Biochemist: The target is a subunit of cytochrome c oxidase, the last enzyme of the respiratory chain. The site in question is a largely helical surface with a short loop, and the binder is an antibody Fv.

The target sequence is: MSEETPLRTVGFDARFPNQNQTKHCWQSYVDYHKCINAKGEDFEPCKVFFKTYSALCPVDWVEKWDGQREAGKFAGDLN

The starting antibody is: VH: EVQLVESGGGLVQPGGSLRLSCAASGFTFSNHTWHWVRQAPGQGLEWVAYINTFLDIESYADSVKGRFTISADTSKNTAYLQMNSLRAEDTAVYYCARSARRSSGVLRRGYLAYWGQGTLVTVSS VL: DIQMTQSPSSLSASVGDRVTITCRASQSIYHRLAWYQQKPGKAPKLLIYSASNLASGVPSRFSGSRSGTDFTLTISSLQPEDFATYYCQQAAIYRRRSTFGQGTKVEIK

The two are predicted to dock like this:
Amino acid sequence: MSEETPLRTVGFDARFPNQNQTKHCWQSYVDYHKCINAKGEDFEPCKVFFKTYSALCPVDWVEKWDGQREAGKFAGDLN
Amino acid sequence: EVQLVESGGGLVQPGGSLRLSCAASGFTFSNHTWHWVRQAPGQGLEWVAYINTFLDIESYADSVKGRFTISADTSKNTAYLQMNSLRAEDTAVYYCARSARRSSGVLRRGYLAYWGQGTLVTVSS
Amino acid sequence: DIQMTQSPSSLSASVGDRVTITCRASQSIYHRLAWYQQKPGKAPKLLIYSASNLASGVPSRFSGSRSGTDFTLTISSLQPEDFATYYCQQAAIYRRRSTFGQGTKVEIK
């Protein structure tokens, strides 16, 4: 089921997802958490990463990744 | 010393409105999050609403969505719960609650470390 | 919404007993679970966050654990001040909403 995939043009092919939006989603999510880990939750420049991943990432992916981070099992480097 | 003090509770008729306030003091750090949690007489806890004033997000329990609005005035370090179209089932003690400051890589959404004393709202004819 | 099913609804125990309370989530919430203690007429108090971490000032007789979607709060040796109602809470995992279990009342036998 591809309900988590970003909005896409007609002709989506699951073998070749929209790599720019998916990569942008992932990178923004990682960058947000790197930013707040380094600078704190109050650091205004980190907000752009939060806003970007909130717009680009499927909610189910964010919830999965949030859970993985809290459990210490997230794959991305957040340091 | 950290304190949260709710006010604004009282008796109101069904269909009426009421605005609750939660004044915070003694925080030595920025805290952008506020929660409201309610407890009907003899019943368990029910989460009601959440706001993060830094990230500009808010959310509501289905039971209150469309009728209640959470807001905050950061200059007054105060949160509010505007309750409209009140029903008998909204009768409860309303608690204001806040999370602790983030520690060591753990996202701290929703872990309620600080609570006020509660304010009673009674919705009755 | 994620339902949190807490059991038992109530239990009776003596000082010194080992007490366990369970909470089951209707779907995976990973470690995003908290436990609270509430005494009559008082606000709840955070005991455990992230399933197993003790909150500041909480005695070490309290512990939390997770197995899949099942979470357990254990009091290793019940003390007089532990007679209270306990709630589990999933912390804003699904659609940025939180839910509580229905509570477990721990009473003196």
């Amino acid at each position: 089921m591809s309900e988590e995939t970003p909005l896409r043009t007609v002709g989506f092919d699951a073998r070749f997802p929209n790599q720019n939006q998916t990569k942008h989603c992932w990178q923004s999510y990682v960058d947000y958490h790197k930013c707040i880990n380094a600078k704190g939750e109050d650091f205004e420049p980190c907000k752009v990463f939060f806003k970007t991943y909130s717009a680009l990432c499927p909610v189910d992916w964010v919830e999965k990744w949030d859970g993985q981070r809290e459990a210490g099992k997230f794959a991305g480097d957040l340091n | 010393e950290v304190q949260l003090v709710e006010s604004g509770g009282g008796l109101v008729q069904p269909g009426g409105s009421l605005r609750l306030s939660c004044a915070a003091s003694g925080f030595t750090f920025s805290n952008h999050t506020w929660h409201w949690v309610r407890q009907a007489p003899g019943q368990g806890l029910e989460w009601v609403a959440y706001i993060n004033t830094f990230l500009d997000i808010e959310s509501y329990a289905d039971s209150v969505k469309g009728r209640f609005t959470i807001s905050a005035d950061t200059s007054k370090n105060t949160a509010y719960l505007q309750m409209n179209s009140l029903r008998a089932e909204d009768t409860a003690v309303y608690y204001c609650a806040r999370s602790a400051r983030r520690s060591s890589g753990v996202l701290r959404r929703g872990y309620l470390a600080y609570w006020g004393q509660g304010t009673l709202v009674t919705v009755s004819s | 919404d994620i339902q949190m099913t807490q059991s038992p609804s109530s239990l009776s125990a003596s000082v010194g007993d080992r007490v366990t309370i369970t909470c089951r989530a209707s779907q995976s919430i990973y470690h995003r679970l908290a436990w609270y203690q509430q005494k009559p007429g008082k606000a709840p108090k955070l005991l455990i966050y992230s399933a197993s971490n003790l909150a500041s000032g909480v005695p070490s007789r309290f512990s939390g654990s997770r197995s899949g979607t099942d979470f357990t709060l254990t009091i290793s040796s019940l003390q007089p001040e532990d007679f209270a109602t306990y709630y589990c809470q999933q912390a804003a995992i699904y659609r940025r909403r939180s839910t509580f279990g229905q509570g477990t009342k721990v009473e003196i036998k």

Structural biologist: Every structure and outcome here is a model's prediction, and none comes from an experiment. Residues are numbered sequentially along each chain, with no antibody scheme. Binder residues carry VH or VL, and the rest are the target's. The best design so far is our reference, beginning with the starting antibody, which the model cannot place on the target with confidence.

Biochemist: The first design has VH G105V in CDR-H3 and VL S50R in CDR-L2. How is it predicted to bind compared with the reference?

Structural biologist: Neither original residue has known partners. Predicted binding is about the same, and the pose remains uncertain, so the reference stays.

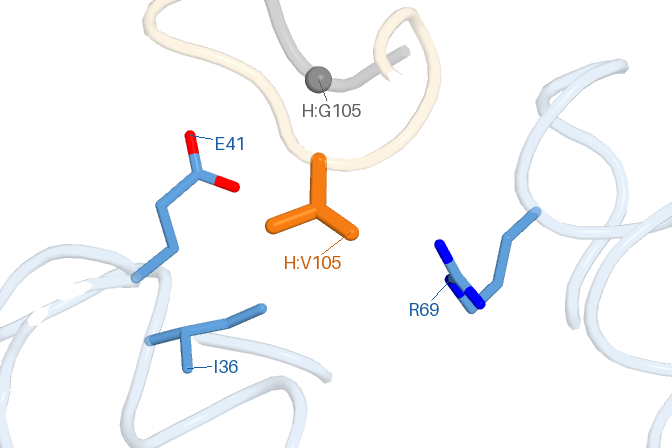
VH G105V near target Ile36, Glu41 and Arg69, with the old binder laid onto the new pose and, as in all close-ups, the old side chain grey, the new one orange and the target blue. In every panel, a dashed line is a polar contact in that particular model; the text counts only contacts that most of the models share.

Biochemist: Take VH F54K in CDR-H2 with VH R102Y in CDR-H3, again with no contacts to go on. Is it true that this is predicted to bind less tightly?

Structural biologist: True, its computed binding is weaker, and both are dropped. An aromatic ring and a positive charge effectively trade places, but without a reliable pose I cannot say which matters.

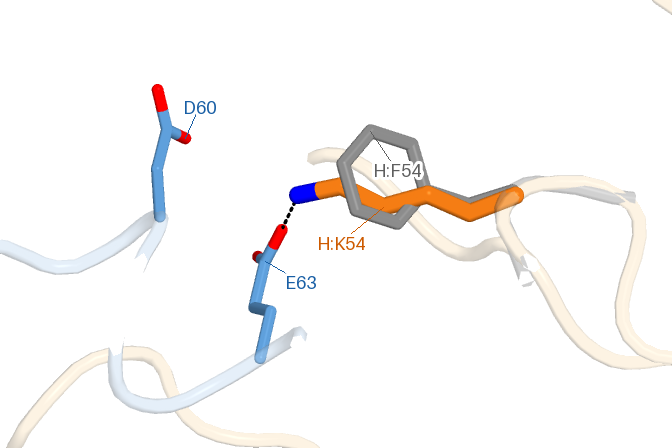
VH F54K near target Asp60 and Glu63, with the old binder overlaid on the new pose.

Biochemist: Do VL Y30S and VL H31K, both in CDR-L1, favour or disfavour predicted binding?

Structural biologist: The original partners are unknown here too. The pair disfavours binding in the model and is set aside. Removing rings could cost packing surface, though no dependable pose supports that guess.

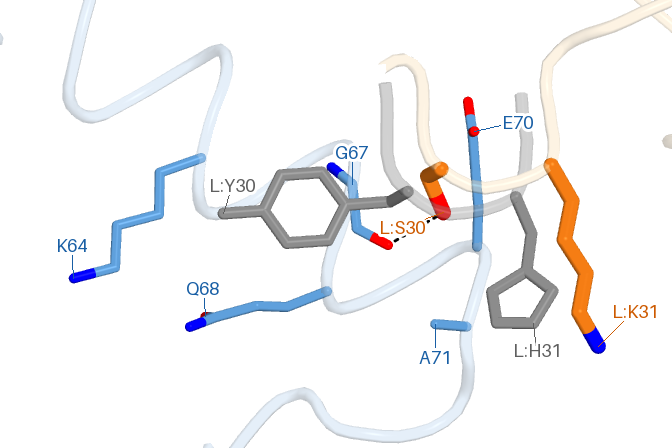
VL Y30S and VL H31K with target Lys64, Gly67, Gln68, Glu70 and Ala71.

Biochemist: What do VH G105W and VL I93K, the latter in CDR-L3, do to the computed strength of the complex?

Structural biologist: Neither starting residue is reliably placed. The mutations are predicted to weaken the complex, so we keep the reference. The pose is still unresolved and offers no explanation.

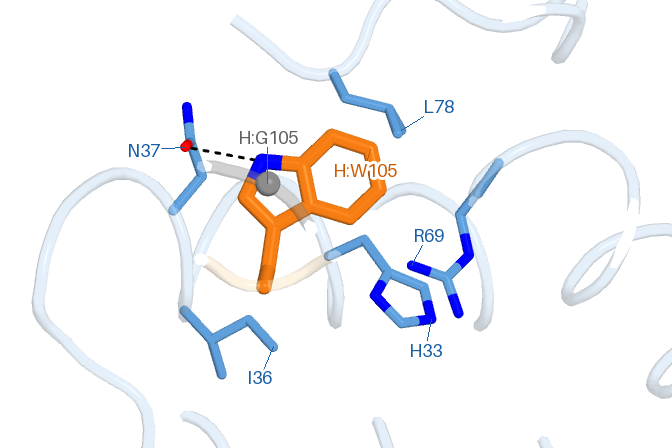
VH G105W with target His33, Ile36, Asn37, Arg69 and Leu78.

Biochemist: Would VH G105T and VH Y111F, at two CDR-H3 positions without established contacts, make any difference?

Structural biologist: Essentially none is predicted, and the reference stands. No design with valine, tryptophan or threonine at VH 105 has settled the pose.

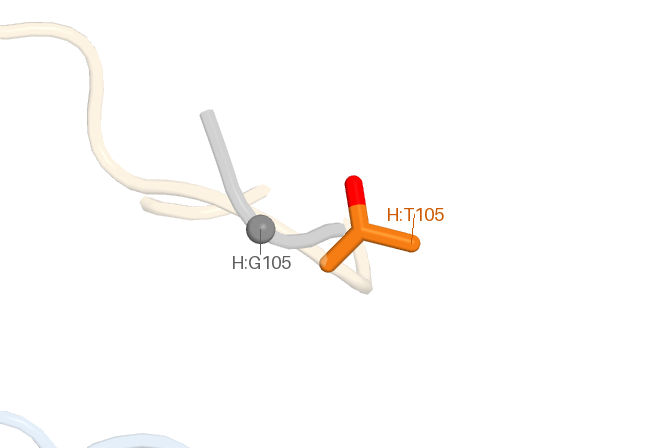
VH G105T, with the old binder overlaid on the new pose and no target residue near enough to draw.

Biochemist: Would VH L55H in CDR-H2 and VL Y94F in CDR-L3 tighten or loosen the modelled grip?

Structural biologist: Once more the old residues have no assignable contacts. The grip is predicted to tighten, and this becomes the reference. A defined pose now appears. VH His55 hydrogen-bonds to Tyr32 and rests against it, Lys47 and Phe50. VL Phe94 nestles among Tyr53, Ser54, Val59 and Val62, while its backbone hydrogen-bonds to Glu63.

Histidine offers polar atoms that leucine lacks, and phenylalanine may suit that largely hydrophobic patch because it has no hydroxyl to bury. Since they arrive together, neither can take sole credit.

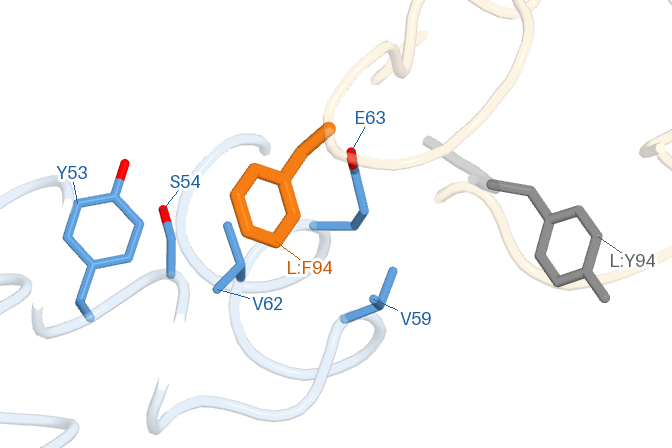
VL Y94F with target Tyr53, Ser54, Val59, Val62 and Glu63, the old binder overlaid on the new pose.

Biochemist: How does a design with VH S59M and VL H31K compare with that reference?

Structural biologist: VH Ser59 has no lasting contact, while VL His31 lies against Gly67 and Ala71. Predicted binding is far weaker, and we discard the pair. The pose becomes uncertain again. A long, charged lysine may sit poorly against such small residues, and it also featured in an earlier design predicted to be weaker, but the methionine could contribute.

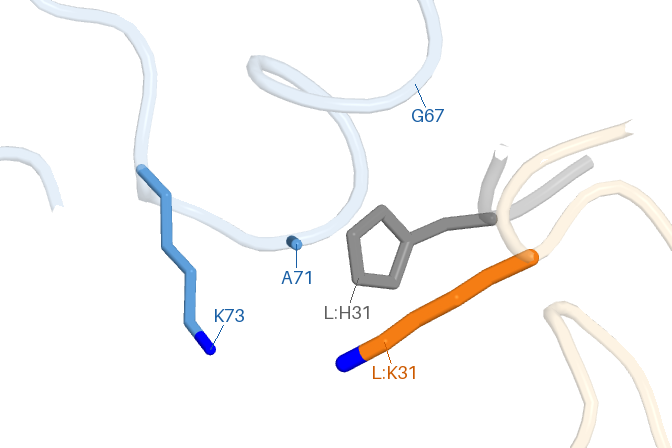
VL H31K with target Gly67, Ala71 and Lys73.

Biochemist: Now VH H55L with VH D56G. True or false: it is expected to bind less tightly?

Structural biologist: VH His55 holds the Tyr32 hydrogen bond and touches Lys47 and Phe50, whereas VH Asp56 makes no steady contact. True, and by a wide margin in the prediction, so the reference stays. The defined pose is lost even with VL Phe94 present. That suggests the histidine matters, although glycine could also loosen the loop.

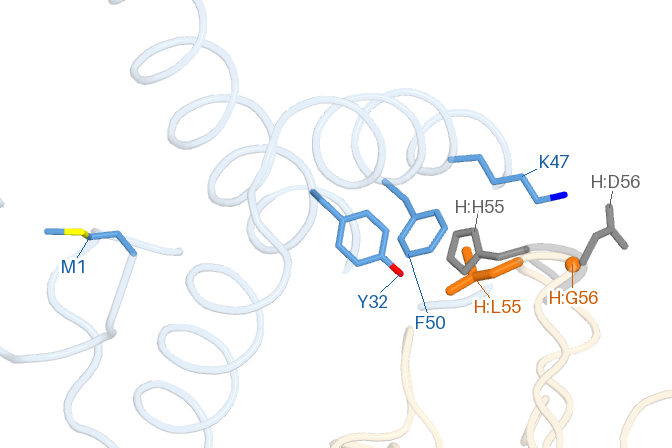
VH H55L and VH D56G with target Met1, Tyr32, Lys47 and Phe50.

Biochemist: Is predicted binding favoured or disfavoured by VH S103I with VL H31N?

Structural biologist: VH Ser103, in CDR-H3, has no regular partner, and VL His31 touches Gly67 and Ala71. Binding is favoured in the model, and both mutations enter the reference. VL Asn31 stays against Gly67 and hydrogen-bonds to its backbone. Glycine leaves the main chain exposed, which plausibly suits a short amide better than histidine or lysine.

VH Ile103 finds no steady partner but may reshape its loop. VH Arg102 gains packing with Ile36 and Glu41, while VH Leu107 lets go of Glu41 and VL Arg32 loses its packing with Asp66. The gain may come from either mutation.

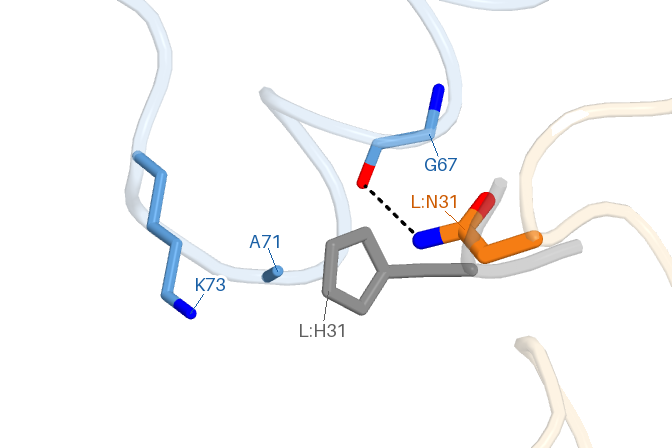
VL H31N with target Gly67, Ala71 and Lys73.

Biochemist: What happens to the modelled strength of the complex with VL S50F and VL F94N?

Structural biologist: VL Ser50 hydrogen-bonds to Glu70, and VL Phe94 occupies the patch around Tyr53, Val59 and Val62, also touching Ser54 and Glu63. The computed complex is much weaker, and neither mutation is kept. No trustworthy pose remains. Each swap looks like a mismatch: a hydrophobic ring replaces a hydroxyl beside a carboxylate, and a small polar amide replaces a ring on a greasy surface. Their shares cannot be separated.

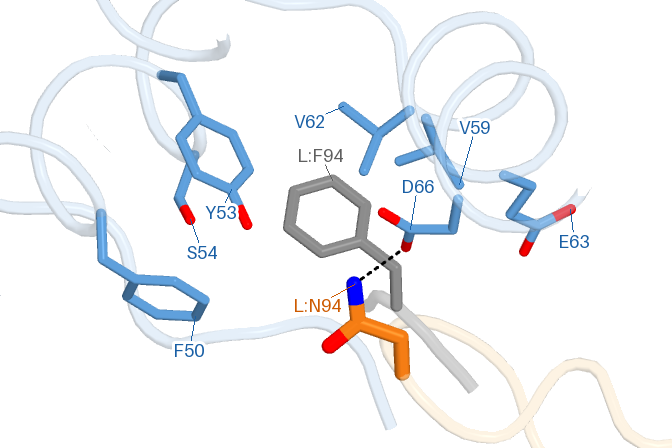
VL F94N with target Phe50, Tyr53, Ser54, Val59, Val62, Glu63 and Asp66.

Biochemist: Would VH L107K and VL Y30W make any difference to predicted binding?

Structural biologist: VH Leu107 only grazes Arg69 and Glu70, and VL Tyr30 leans on Lys64, Gly67 and Gln68. Yes, the design is predicted to bind more strongly, making this the reference. VL Trp30 lies across Asp60, Glu63 and Lys64, hydrogen-bonding to both the side chain and backbone of Asp60. An indole combines a broad face with an NH donor, which seems to suit this stretch.

VH Lys107 merely brushes Glu41, Arg69 and Glu70, though its charge could help. Elsewhere, VH Arg102 no longer sits near the like-charged Arg69, and VL Arg96 gives up a salt bridge with Asp60.

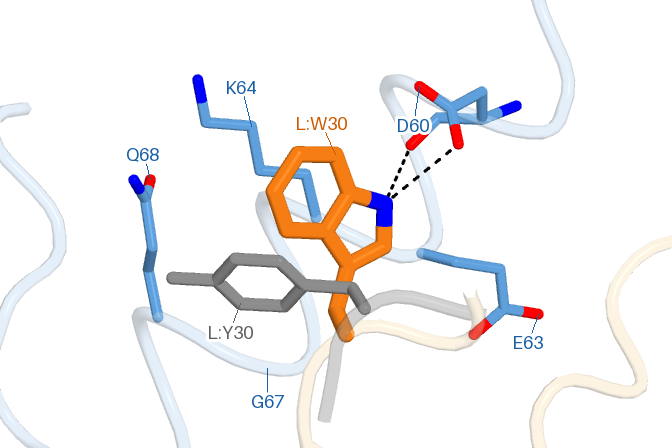
VL Y30W with target Asp60, Glu63, Lys64, Gly67 and Gln68.

Biochemist: Are VH H32K, in CDR-H1, and VL R95H, in CDR-L3, expected to tighten or loosen the grip?

Structural biologist: VH His32 meets Glu41 and Asp42, hydrogen-bonding to the latter. VL Arg95 hydrogen-bonds to the Ser54 backbone and touches Val59. The modelled grip loosens, so the reference holds. VH Lys32 hardly reaches Asp42, and VL His95 keeps Val59 but loses the Ser54 bond.

A few contacts form elsewhere, but VH His55 loses its packing on Tyr32 and VL Ile93 its backbone bond to Glu63. A positive charge near the acidic loop apparently cannot make up for the lost fit.

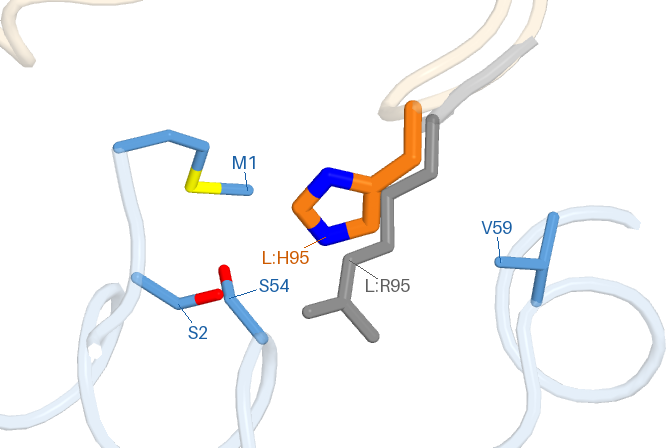
VL R95H with target Met1, Ser2, Ser54 and Val59.

Biochemist: How is the design with VL W30Y and VL A55E predicted to bind, relative to the reference?

Structural biologist: VL Trp30 supplies the Asp60 hydrogen bonds and covers Glu63 and Lys64, while VL Ala55, in CDR-L2, has no stable contact. Predicted binding is weaker, and the pair is dropped. VL Tyr30 returns to Lys64, Gly67 and Gln68, and the restored salt bridge from VL Arg96 to Asp60 does not appear to compensate. VL Glu55 finds no partner, so the tryptophan's loss is the likelier cause, though added negative charge near an acidic site could matter.

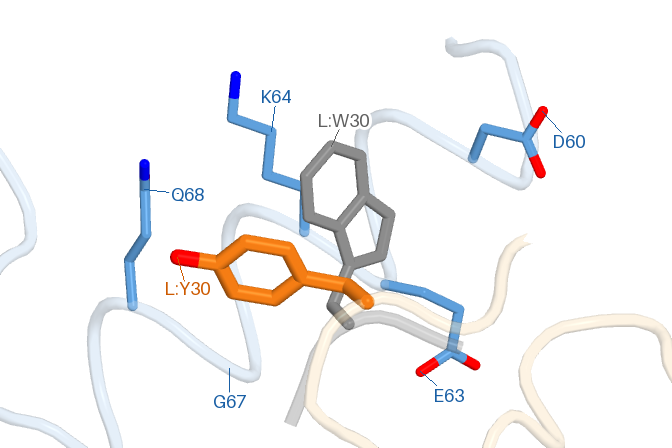
VL W30Y with target Asp60, Glu63, Lys64, Gly67 and Gln68.

Biochemist: Is it true that the design with VH I57F and VL R95F is predicted to bind less tightly?

Structural biologist: VH Ile57 sits against Phe50, and VL Arg95 engages Val59 and the Ser54 backbone. True, its computed binding is far weaker, and the reference is unchanged. VH Phe57 still meets Phe50, and VL Phe95 touches Ser54 and Val59 but cannot donate the hydrogen bond. VL Phe94 gains Phe50 while losing its packing with Glu63, and VH Arg109 loses its salt bridge to Glu63. The bulky rings may shift the antibody at the expense of its polar contacts.

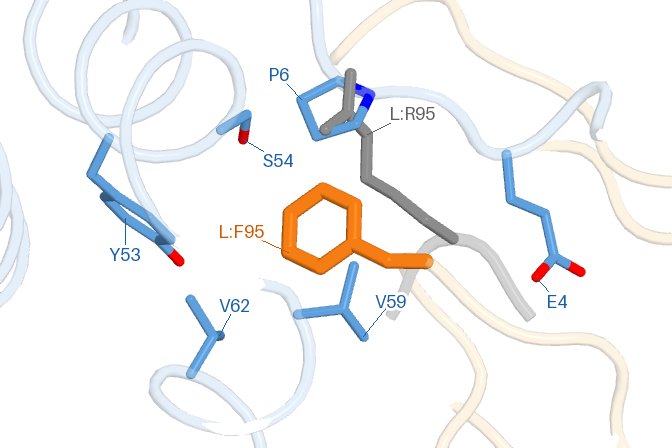
VL R95F with target Glu4, Pro6, Tyr53, Ser54, Val59 and Val62.

Biochemist: Does VL W30Y paired with VL R32Q favour or disfavour modelled binding?

Structural biologist: VL Trp30 is bonded to Asp60, and VL Arg32 forms salt bridges with Glu63 and Glu70 while touching Asp66. The pair disfavours predicted binding and is not retained. VL Tyr30 again moves toward Gly67 and Gln68, and VL Gln32 manages only a hydrogen bond to the Glu63 backbone.

VH Arg109 also loses its salt bridges with Glu63 and Asp66, although VL Arg96 regains Asp60. Neutral glutamine probably serves this acidic cluster less well, but the tryptophan is missing too.

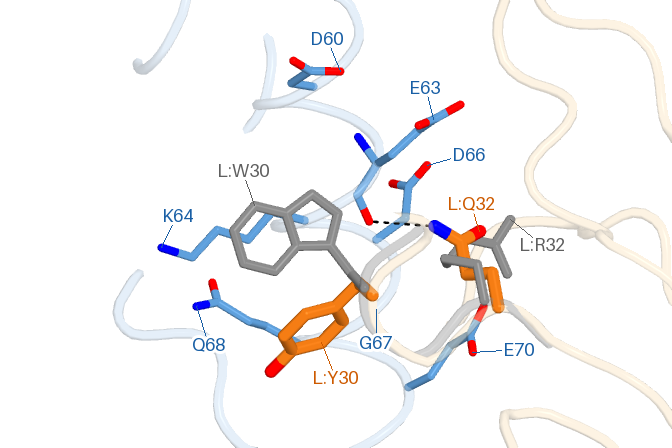
VL W30Y and VL R32Q with target Asp60, Glu63, Lys64, Asp66, Gly67, Gln68 and Glu70.

Biochemist: Which design is best overall?

Structural biologist: The one carrying VH L55H, S103I and L107K with VL Y30W, H31N and Y94F. Its predicted binding is far better than the starting antibody's, with moderate confidence in the interface.

Its sequence is: VH: EVQLVESGGGLVQPGGSLRLSCAASGFTFSNHTWHWVRQAPGQGLEWVAYINTFHDIESYADSVKGRFTISADTSKNTAYLQMNSLRAEDTAVYYCARSARRISGVKRRGYLAYWGQGTLVTVSS VL: DIQMTQSPSSLSASVGDRVTITCRASQSIWNRLAWYQQKPGKAPKLLIYSASNLASGVPSRFSGSRSGTDFTLTISSLQPEDFATYYCQQAAIFRRRSTFGQGTKVEIK

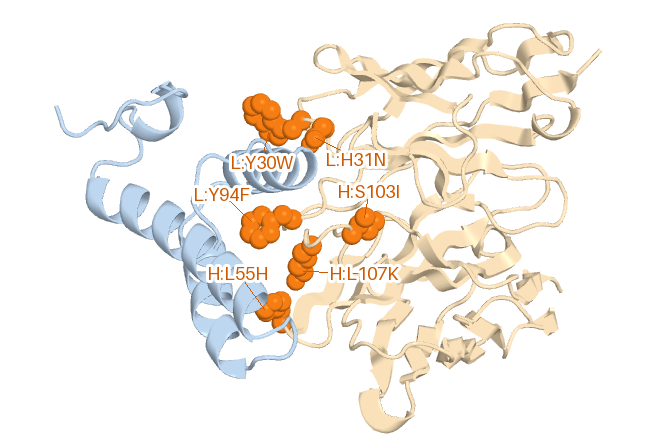
The whole final complex, with the target pale blue, the binder pale orange and side chains that differ from the start as orange spheres.

Biochemist: So what does this target want from a binder?

Structural biologist: The predictions favour a hydrophobic ring at VL 94 against Tyr53, Val59 and Val62, and a hydrogen-bonding histidine at VH 55 beside Tyr32, with VH Ile57 on Phe50. They favour well-placed donors: tryptophan at VL 30 for Asp60, asparagine at VL 31 for the Gly67 backbone, arginine at VL 95 for the Ser54 backbone and histidine at VH 32 for Asp42.

Arginines at VL 32 and VH 109 answer the acidic cluster of Glu63, Asp66 and Glu70, helped by the hydroxyls of VL Ser50 and VH Tyr111 at Glu70, while VH Arg102 pairs with Glu41.

The models argue against lysine at VL 31 or VH 32, a small polar residue at VL 94, neutralising VL Arg32, and swapping these hydrogen-bond donors for hydrophobic side chains. Every mutation comes paired with another, so each preference for a single position remains an inference.